# Mutating a helical minibinder against a SnoaL-like protein

An aspartate stands out at this site, a negative charge on a strand among aromatic and aliphatic side chains. The target is a SnoaL-like domain-containing protein from Flavobacteriaceae, and the binder has 89 residues. Nothing here is measured: structures and binding outcomes alike are predictions.

Target: MEDFKKIWNDWCESWTITNNTEREQELQKFIAEDFKYTDPLQAVNGRAQISDYIGQFQEQFPGTTFVPTKILSHHDRYLIKWDMLNEKNEVVDDGTSFALVEDNRLKDITGFFDVENYPNL

Starting binder: MSKKDDDDDKKRRRKYRKAAEKALEELEERIEELEEGGDDEELVDDLRKAYEAMREALDNAGDDILKILFLLLRAKRIFKFIDRKRKNQ

Here is the predicted structure of the unmutated complex.
Amino acid sequence: MEDFKKIWNDWCESWTITNNTEREQELQKFIAEDFKYTDPLQAVNGRAQISDYIGQFQEQFPGTTFVPTKILSHHDRYLIKWDMLNEKNEVVDDGTSFALVEDNRLKDITGFFDVENYPNL
Amino acid sequence: MSKKDDDDDKKRRRKYRKAAEKALEELEERIEELEEGGDDEELVDDLRKAYEAMREALDNAGDDILKILFLLLRAKRIFKFIDRKRKNQ
């Protein structure tokens, strides 16, 4: 659990690194080479693609951070509830991620957050 | 990229562009309601700047479906913020 909390903290911090090359270098320390990331907006594979996706997210949501609020786990499987904070450290959304760990590296992250009930379209 | 993937992207782009246009129309209406209600003028000004920035971003998104989806998510965040502020009053 403590090892995963550090990995997840490093993952969340990577979403604040604005230089794409620096971000990819930090990510490679704790994500697998064949890392998969999926959320309601995008599905990407590998370290370069996830770094680029994070950069695109930052262009739209500058100064955003993610803070875990609850972590459940068993058998190298992790469920993380998190808050999304804006640049003023106000909670503006929340979500849940499922993570797989292999060889002490994040192997797969699937994020869940609500995009369909908004607006009444 | 296969022809099927191109057709699916075109369909998704059209769908989400329509949704983004509608979301921006609704956002403008809610900003007007806040302005008419005599709410915080600085908040109303900030929301109008955000609206104009999102309108420009939608016009500039072109065929980029991810940028359109980000706009929908930004609109959702603003509607949630407005709803939370009204409940706290």

The binder's third helix makes most of the initial contacts. Its Leu66, Leu69, Phe70 and Leu73 cover a patch including target Leu41, Phe57, Phe61 and Phe113, while its Lys76 and Lys80 pair with that aspartate, Asp93.

All mutations are in the binder. Each variant is built on and compared with the reference, the best design so far, and only an improvement replaces it.

## Alanine 23 to glycine, phenylalanine 79 to asparagine

Binder Phe79 rests on target Tyr118 and Pro119, while Ala23 has no lasting contact. The predicted interaction keeps the strength of the reference. Asn79 loses those contacts, but the binder shifts and its Tyr16 and Ala19 reach target Pro119, which may compensate.

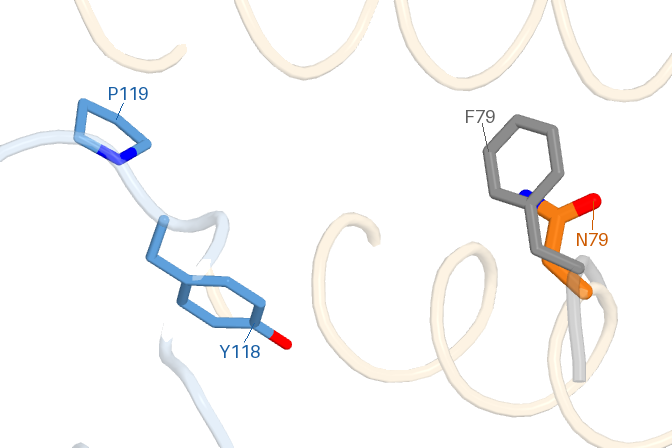
Phenylalanine 79 to asparagine beside target Tyr118 and Pro119, with the old side chain gray, the new orange and the target blue. In every panel, a dashed line is a polar contact in that particular model; the text counts only contacts that most of the models share.

## Leucine 73 to arginine, arginine 77 to histidine

Binder Leu73 touches target Phe61 and Phe113, and binder Arg77 touches target Val92. So here's the deal: this variant is predicted to bind far better, and it becomes the reference.

Arg73 keeps leucine's partners, adds target Met84 and Tyr118, and forms a salt bridge with Asp93, which binder Lys76 releases as the pose shifts. His77 hydrogen-bonds to the same aspartate and lies against target Phe61, Met84 and Val92. Arginine plausibly suits this spot because it can lie along aromatic rings while delivering a charge, though the mutations share the credit.

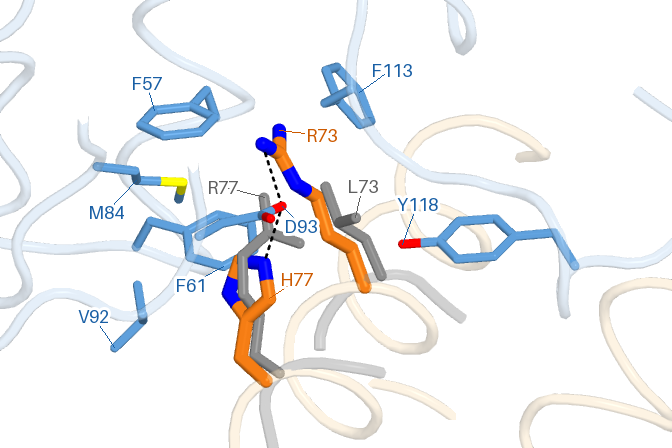
Leucine 73 to arginine and arginine 77 to histidine among target Phe61, Met84, Asp93 and Phe113.

## Lysine 67 to phenylalanine, leucine 69 to isoleucine

Binder Lys67 grazes target Glu59, and binder Leu69 contacts target Leu41 and Leu121. What this variant does to predicted binding is reduce it. Phe67 picks up target Gln60, but Ile69 loses target Leu121, perhaps because isoleucine's branching fits less well.

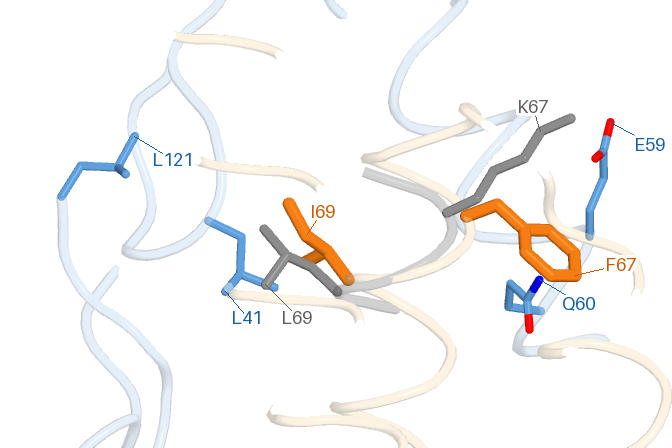
Lysine 67 to phenylalanine and leucine 69 to isoleucine near target Leu41, Glu59, Gln60 and Leu121.

## Alanine 57 to methionine, arginine 73 to lysine

Binder Ala57 brushes target Gln60, while binder Arg73 reaches past the aromatics to target Asp93. The computed result is a large loss of binding.

Met57 settles against target Gln60. Lys73 retains the salt bridge but trades packing against target Tyr118 for a backbone hydrogen bond. Charge alone may not replace arginine's broad, flat tip, although the methionine could also contribute.

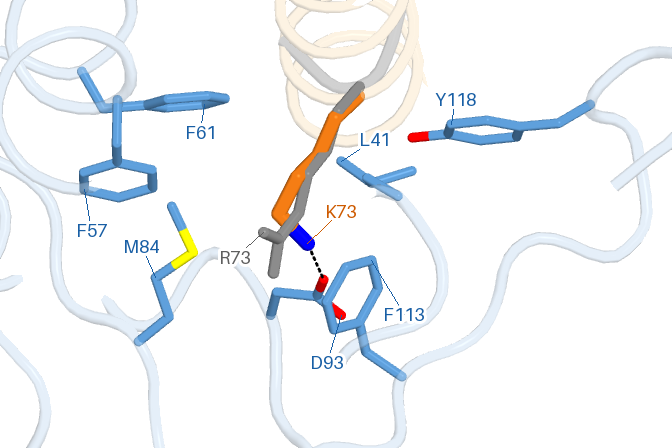
Arginine 73 to lysine among target Phe61, Asp93, Phe113 and Tyr118.

## Leucine 72 to tyrosine, arginine 73 to tyrosine

Binder Leu72 lies on target Tyr118 and Pro119, next to the salt-bridging arginine. The modelled interaction loses a great deal of strength against the reference. No reliable pose emerges, so lost charge and crowding by the rings are only possible explanations.

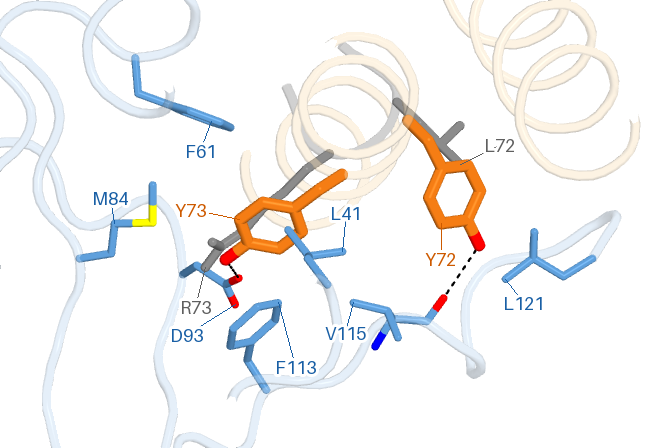
Leucine 72 and arginine 73 to tyrosine near target Phe61, Asp93 and Phe113.

## Leucine 71 to tyrosine, arginine 84 to glutamate

Binder Leu71 contacts target Gln60, and binder Arg84 just reaches target Val91. Here's the deal: predicted binding is far worse. The binder cannot be placed with confidence, so contacts offer no explanation. Tyrosine might be too bulky, or glutamate unwelcome near the target's acidic residues.

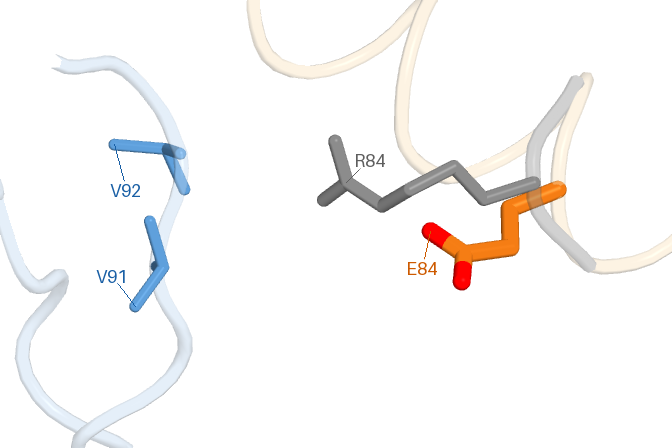
Arginine 84 to glutamate, laid onto the earlier design's pose, beside target Val91 and Val92.

## Phenylalanine 70 to leucine, histidine 77 to leucine

Binder Phe70 spreads across target Leu41, Tyr53, Gln56, Phe57, Gln60 and Phe61, while binder His77 hydrogen-bonds to target Asp93. What this pair does to predicted binding is improve it greatly, and both mutations carry forward.

Leu70 keeps only target Gln56, Phe57 and Gln60. Leu77 gives up the hydrogen bond but stays against target Phe61, Met84 and Asp93. Elsewhere, binder Glu42 pairs with target Lys88, and binder Phe81 meets target Glu90. The leucines may let the helix seat better, despite touching less themselves.

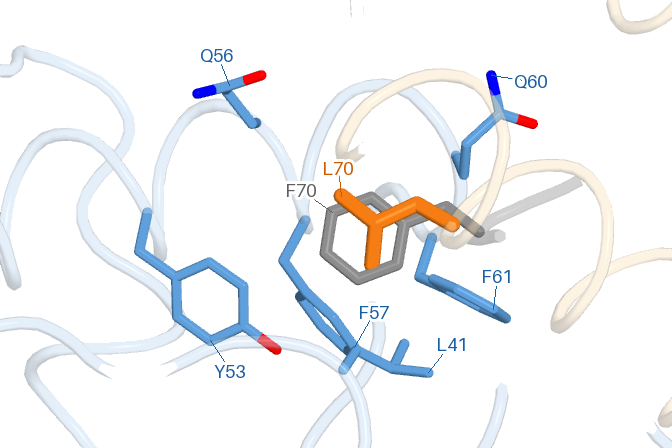
Phenylalanine 70 to leucine beside target Gln56, Phe57, Gln60 and Phe61.

## Leucine 47 to alanine, leucine 71 to isoleucine

Binder Leu47 has no stable target partner, and Leu71 leans on target Gln60. The computed result is a gain in binding, making this the new reference.

Ile71 keeps that contact and Ala47 makes none. Binder Leu72 gains packing against target Tyr118, while binder Lys67 loses a salt bridge to target Glu59. These changes don't clearly explain the gain.

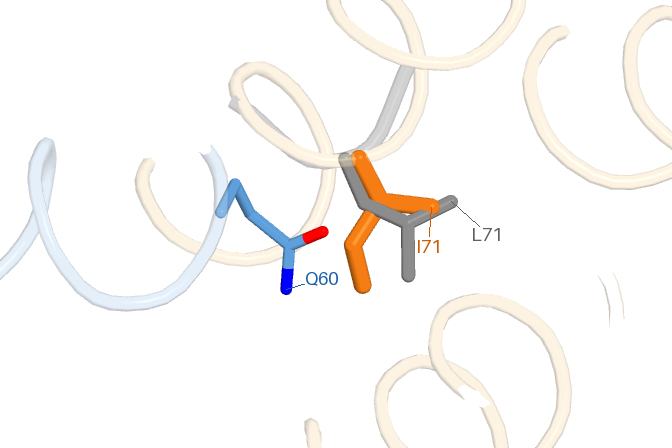
Leucine 71 to isoleucine beside target Gln60.

## Alanine 20 to valine, leucine 34 to phenylalanine

Neither of these first-helix residues steadily touches the target. The predicted interaction holds about the reference's strength. The larger replacements don't engage it either, which probably explains the tie.

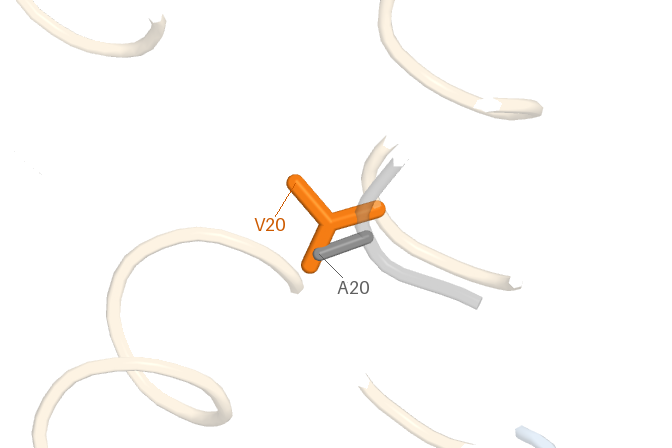
Alanine 20 to valine, with no target residue close enough to draw.

## Glutamate 25 to lysine, lysine 76 to arginine

Binder Glu25 is off the interface, while Lys76 lies against target Asn117 and Tyr118 and hydrogen-bonds to the former's backbone. The deal here is that predicted binding stays about the same. Lys25 finds no partner and Arg76 keeps only target Tyr118, suggesting the hydrogen bond is dispensable.

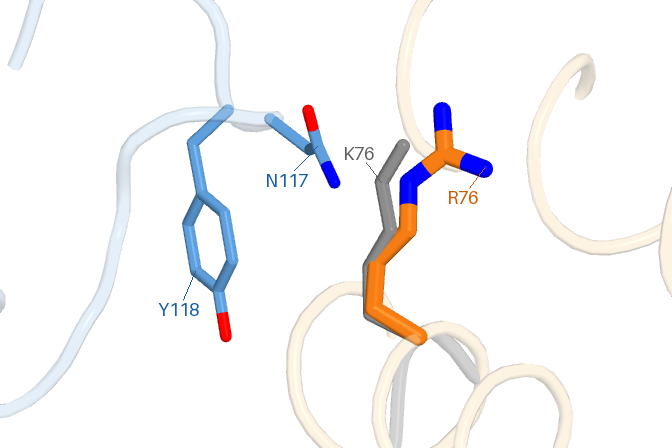
Lysine 76 to arginine beside target Asn117 and Tyr118.

## Lysine 11 to glutamate, lysine 76 to arginine

Binder Lys76 again starts against target Asn117 and Tyr118, and binder Lys11 has no steady partner. What this does to modelled binding is essentially nothing. Glu11 stays free and Arg76 only skims those target residues, again suggesting a forgiving contact.

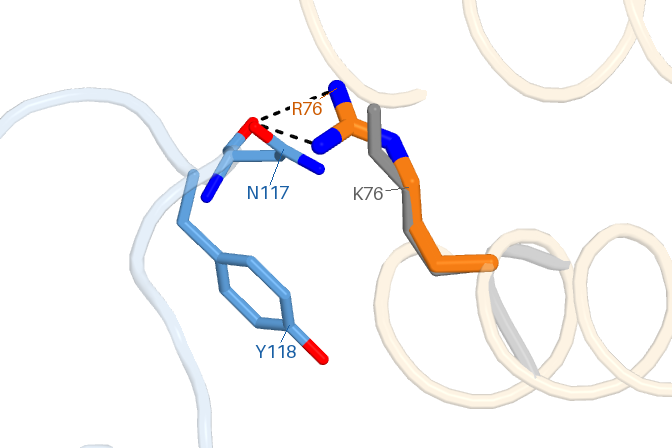
Lysine 76 to arginine near target Asn117 and Tyr118.

## Leucine 70 to valine, lysine 76 to glutamate

Binder Leu70 sits on target Gln56, Phe57 and Gln60, and binder Lys76 on target Asn117 and Tyr118. The predicted result is a loss relative to the reference.

Val70 exchanges target Gln56 and Phe57 for Phe61, and Glu76 holds only target Tyr118. Valine's shorter reach, the charge reversal or both could be responsible.

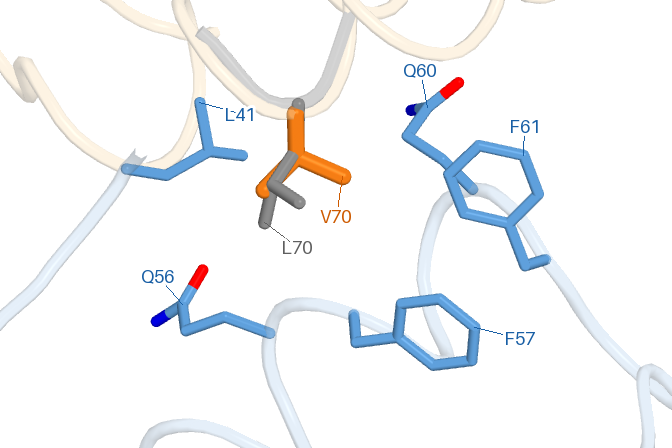
Leucine 70 to valine among target Gln56, Phe57, Gln60 and Phe61.

## Lysine 4 to proline, aspartate 6 to threonine

Both residues sit early in the binder's first helix, without lasting target contacts. The computed interaction keeps roughly its strength. The replacements make none either, so even proline seems tolerable here.

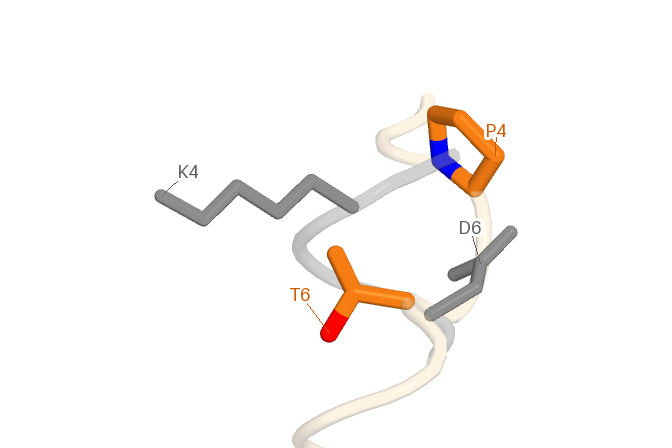
Lysine 4 to proline and aspartate 6 to threonine, with the old binder laid onto the new pose.

## Serine 2 to glycine, asparagine 88 to glutamate

These residues lie at opposite ends of the binder chain, off the interface. So here's the deal: the variant is expected to bind about the same, presumably because both positions remain uninvolved.

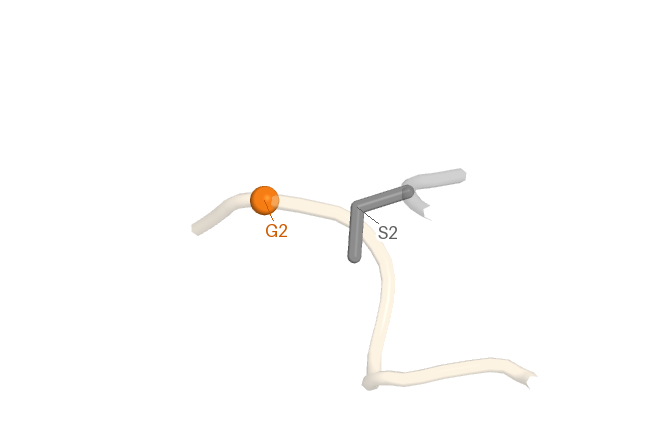
Serine 2 to glycine, with the old binder laid onto the new pose.

## Aspartate 59 to alanine, lysine 87 to arginine

Binder Asp59, in the second helix, and Lys87, in the third, lack steady target partners. The effect on predicted binding is essentially nil, consistent with neither replacement finding one.

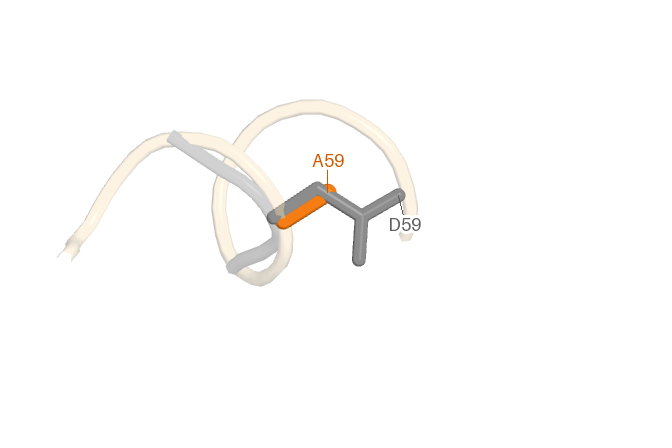
Aspartate 59 to alanine, with no target residue close enough to draw.

## Lysine 15 to arginine, phenylalanine 81 to leucine

Binder Lys15 touches target Pro119 and hydrogen-bonds to the Asn120 backbone, while binder Phe81 covers target Glu90 and Val92. The computed result is parity with the reference. Arg15 preserves lysine's interactions and Leu81 makes only glancing contact, so the ring may contribute little.

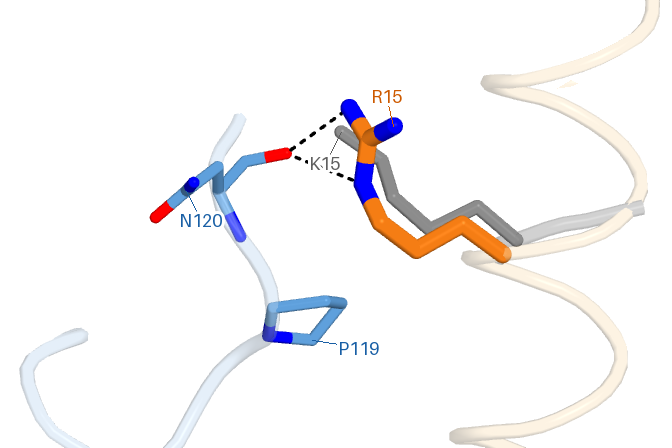
Lysine 15 to arginine beside target Pro119 and Asn120.

## Leucine 70 to glutamine, phenylalanine 81 to tyrosine

Binder Leu70 starts on target Gln56, Phe57 and Gln60, and binder Phe81 on target Glu90 and Val92. The predicted interaction loses strength against the reference.

Gln70 drops target Gln56, while Tyr81 hydrogen-bonds to target Glu90 but leaves Val92. Putting a polar amide against target Phe57 is a plausible cost, though it isn't isolated here.

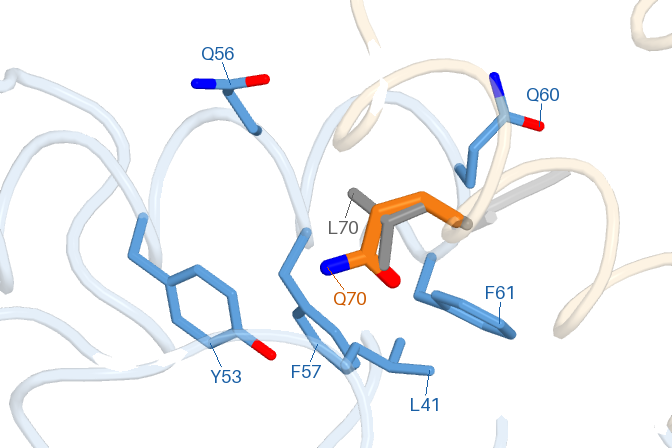
Leucine 70 to glutamine near target Gln56, Phe57 and Gln60.

## Methionine 54 to tryptophan, arginine 73 to valine

Binder Met54 grazes target Gln60, while binder Arg73 pairs with target Asp93 amid Phe61, Met84, Phe113 and Tyr118. Here's the deal: this variant is predicted to bind far worse.

Trp54 makes no lasting contact. Val73 reaches target Leu41 but loses Met84, Phe113 and the salt bridge, which is the likelier cause.

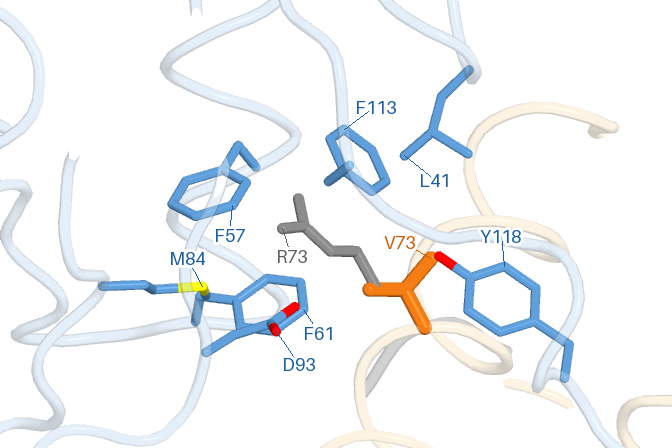
Arginine 73 to valine among target Phe61, Met84, Asp93 and Phe113.

## What this target wants from a binder

The best design comes from the variant with leucine 47 to alanine and leucine 71 to isoleucine. It also inherits phenylalanine 70 to leucine, leucine 73 to arginine and, by way of histidine, arginine 77 to leucine. It is predicted to bind far better than the start, with a confidently modelled interface.

Final binder: MSKKDDDDDKKRRRKYRKAAEKALEELEERIEELEEGGDDEELVDDARKAYEAMREALDNAGDDILKILLILRRAKLIFKFIDRKRKNQ

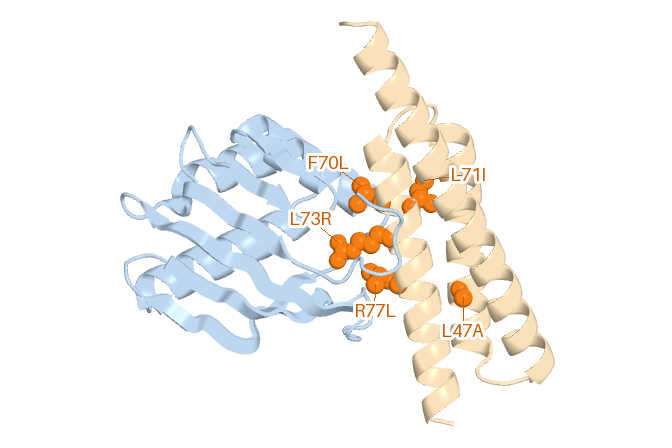
The final complex, with the target pale blue, the binder pale orange and side chains that differ from the start as orange spheres.

The predictions favor arginine at binder position 73, reaching target Asp93 while lying against Phe61, Met84, Phe113 and Tyr118. Around it they favor aliphatic side chains on the binder: Leu70 against target Gln56, Phe57 and Gln60, Leu77 against target Phe61 and Met84, and Ile71 against target Gln60. In support, binder Lys80 also pairs with target Asp93, binder Glu42 and Asp46 pair with target Lys88, and binder Lys15 and Tyr16 hold the target's tail around Pro119.

The predictions most strongly disfavor variants with lysine, tyrosine or valine at binder position 73, or with Tyr71 and Glu84 together. They also disfavor those carrying valine or glutamine at 70, or Phe67 with Ile69. Because mutations come in pairs, each individual assignment is an inference. The binder's chain ends and conservative swaps at 15 and 76 look forgiving, so the place to take care is the middle of its third helix.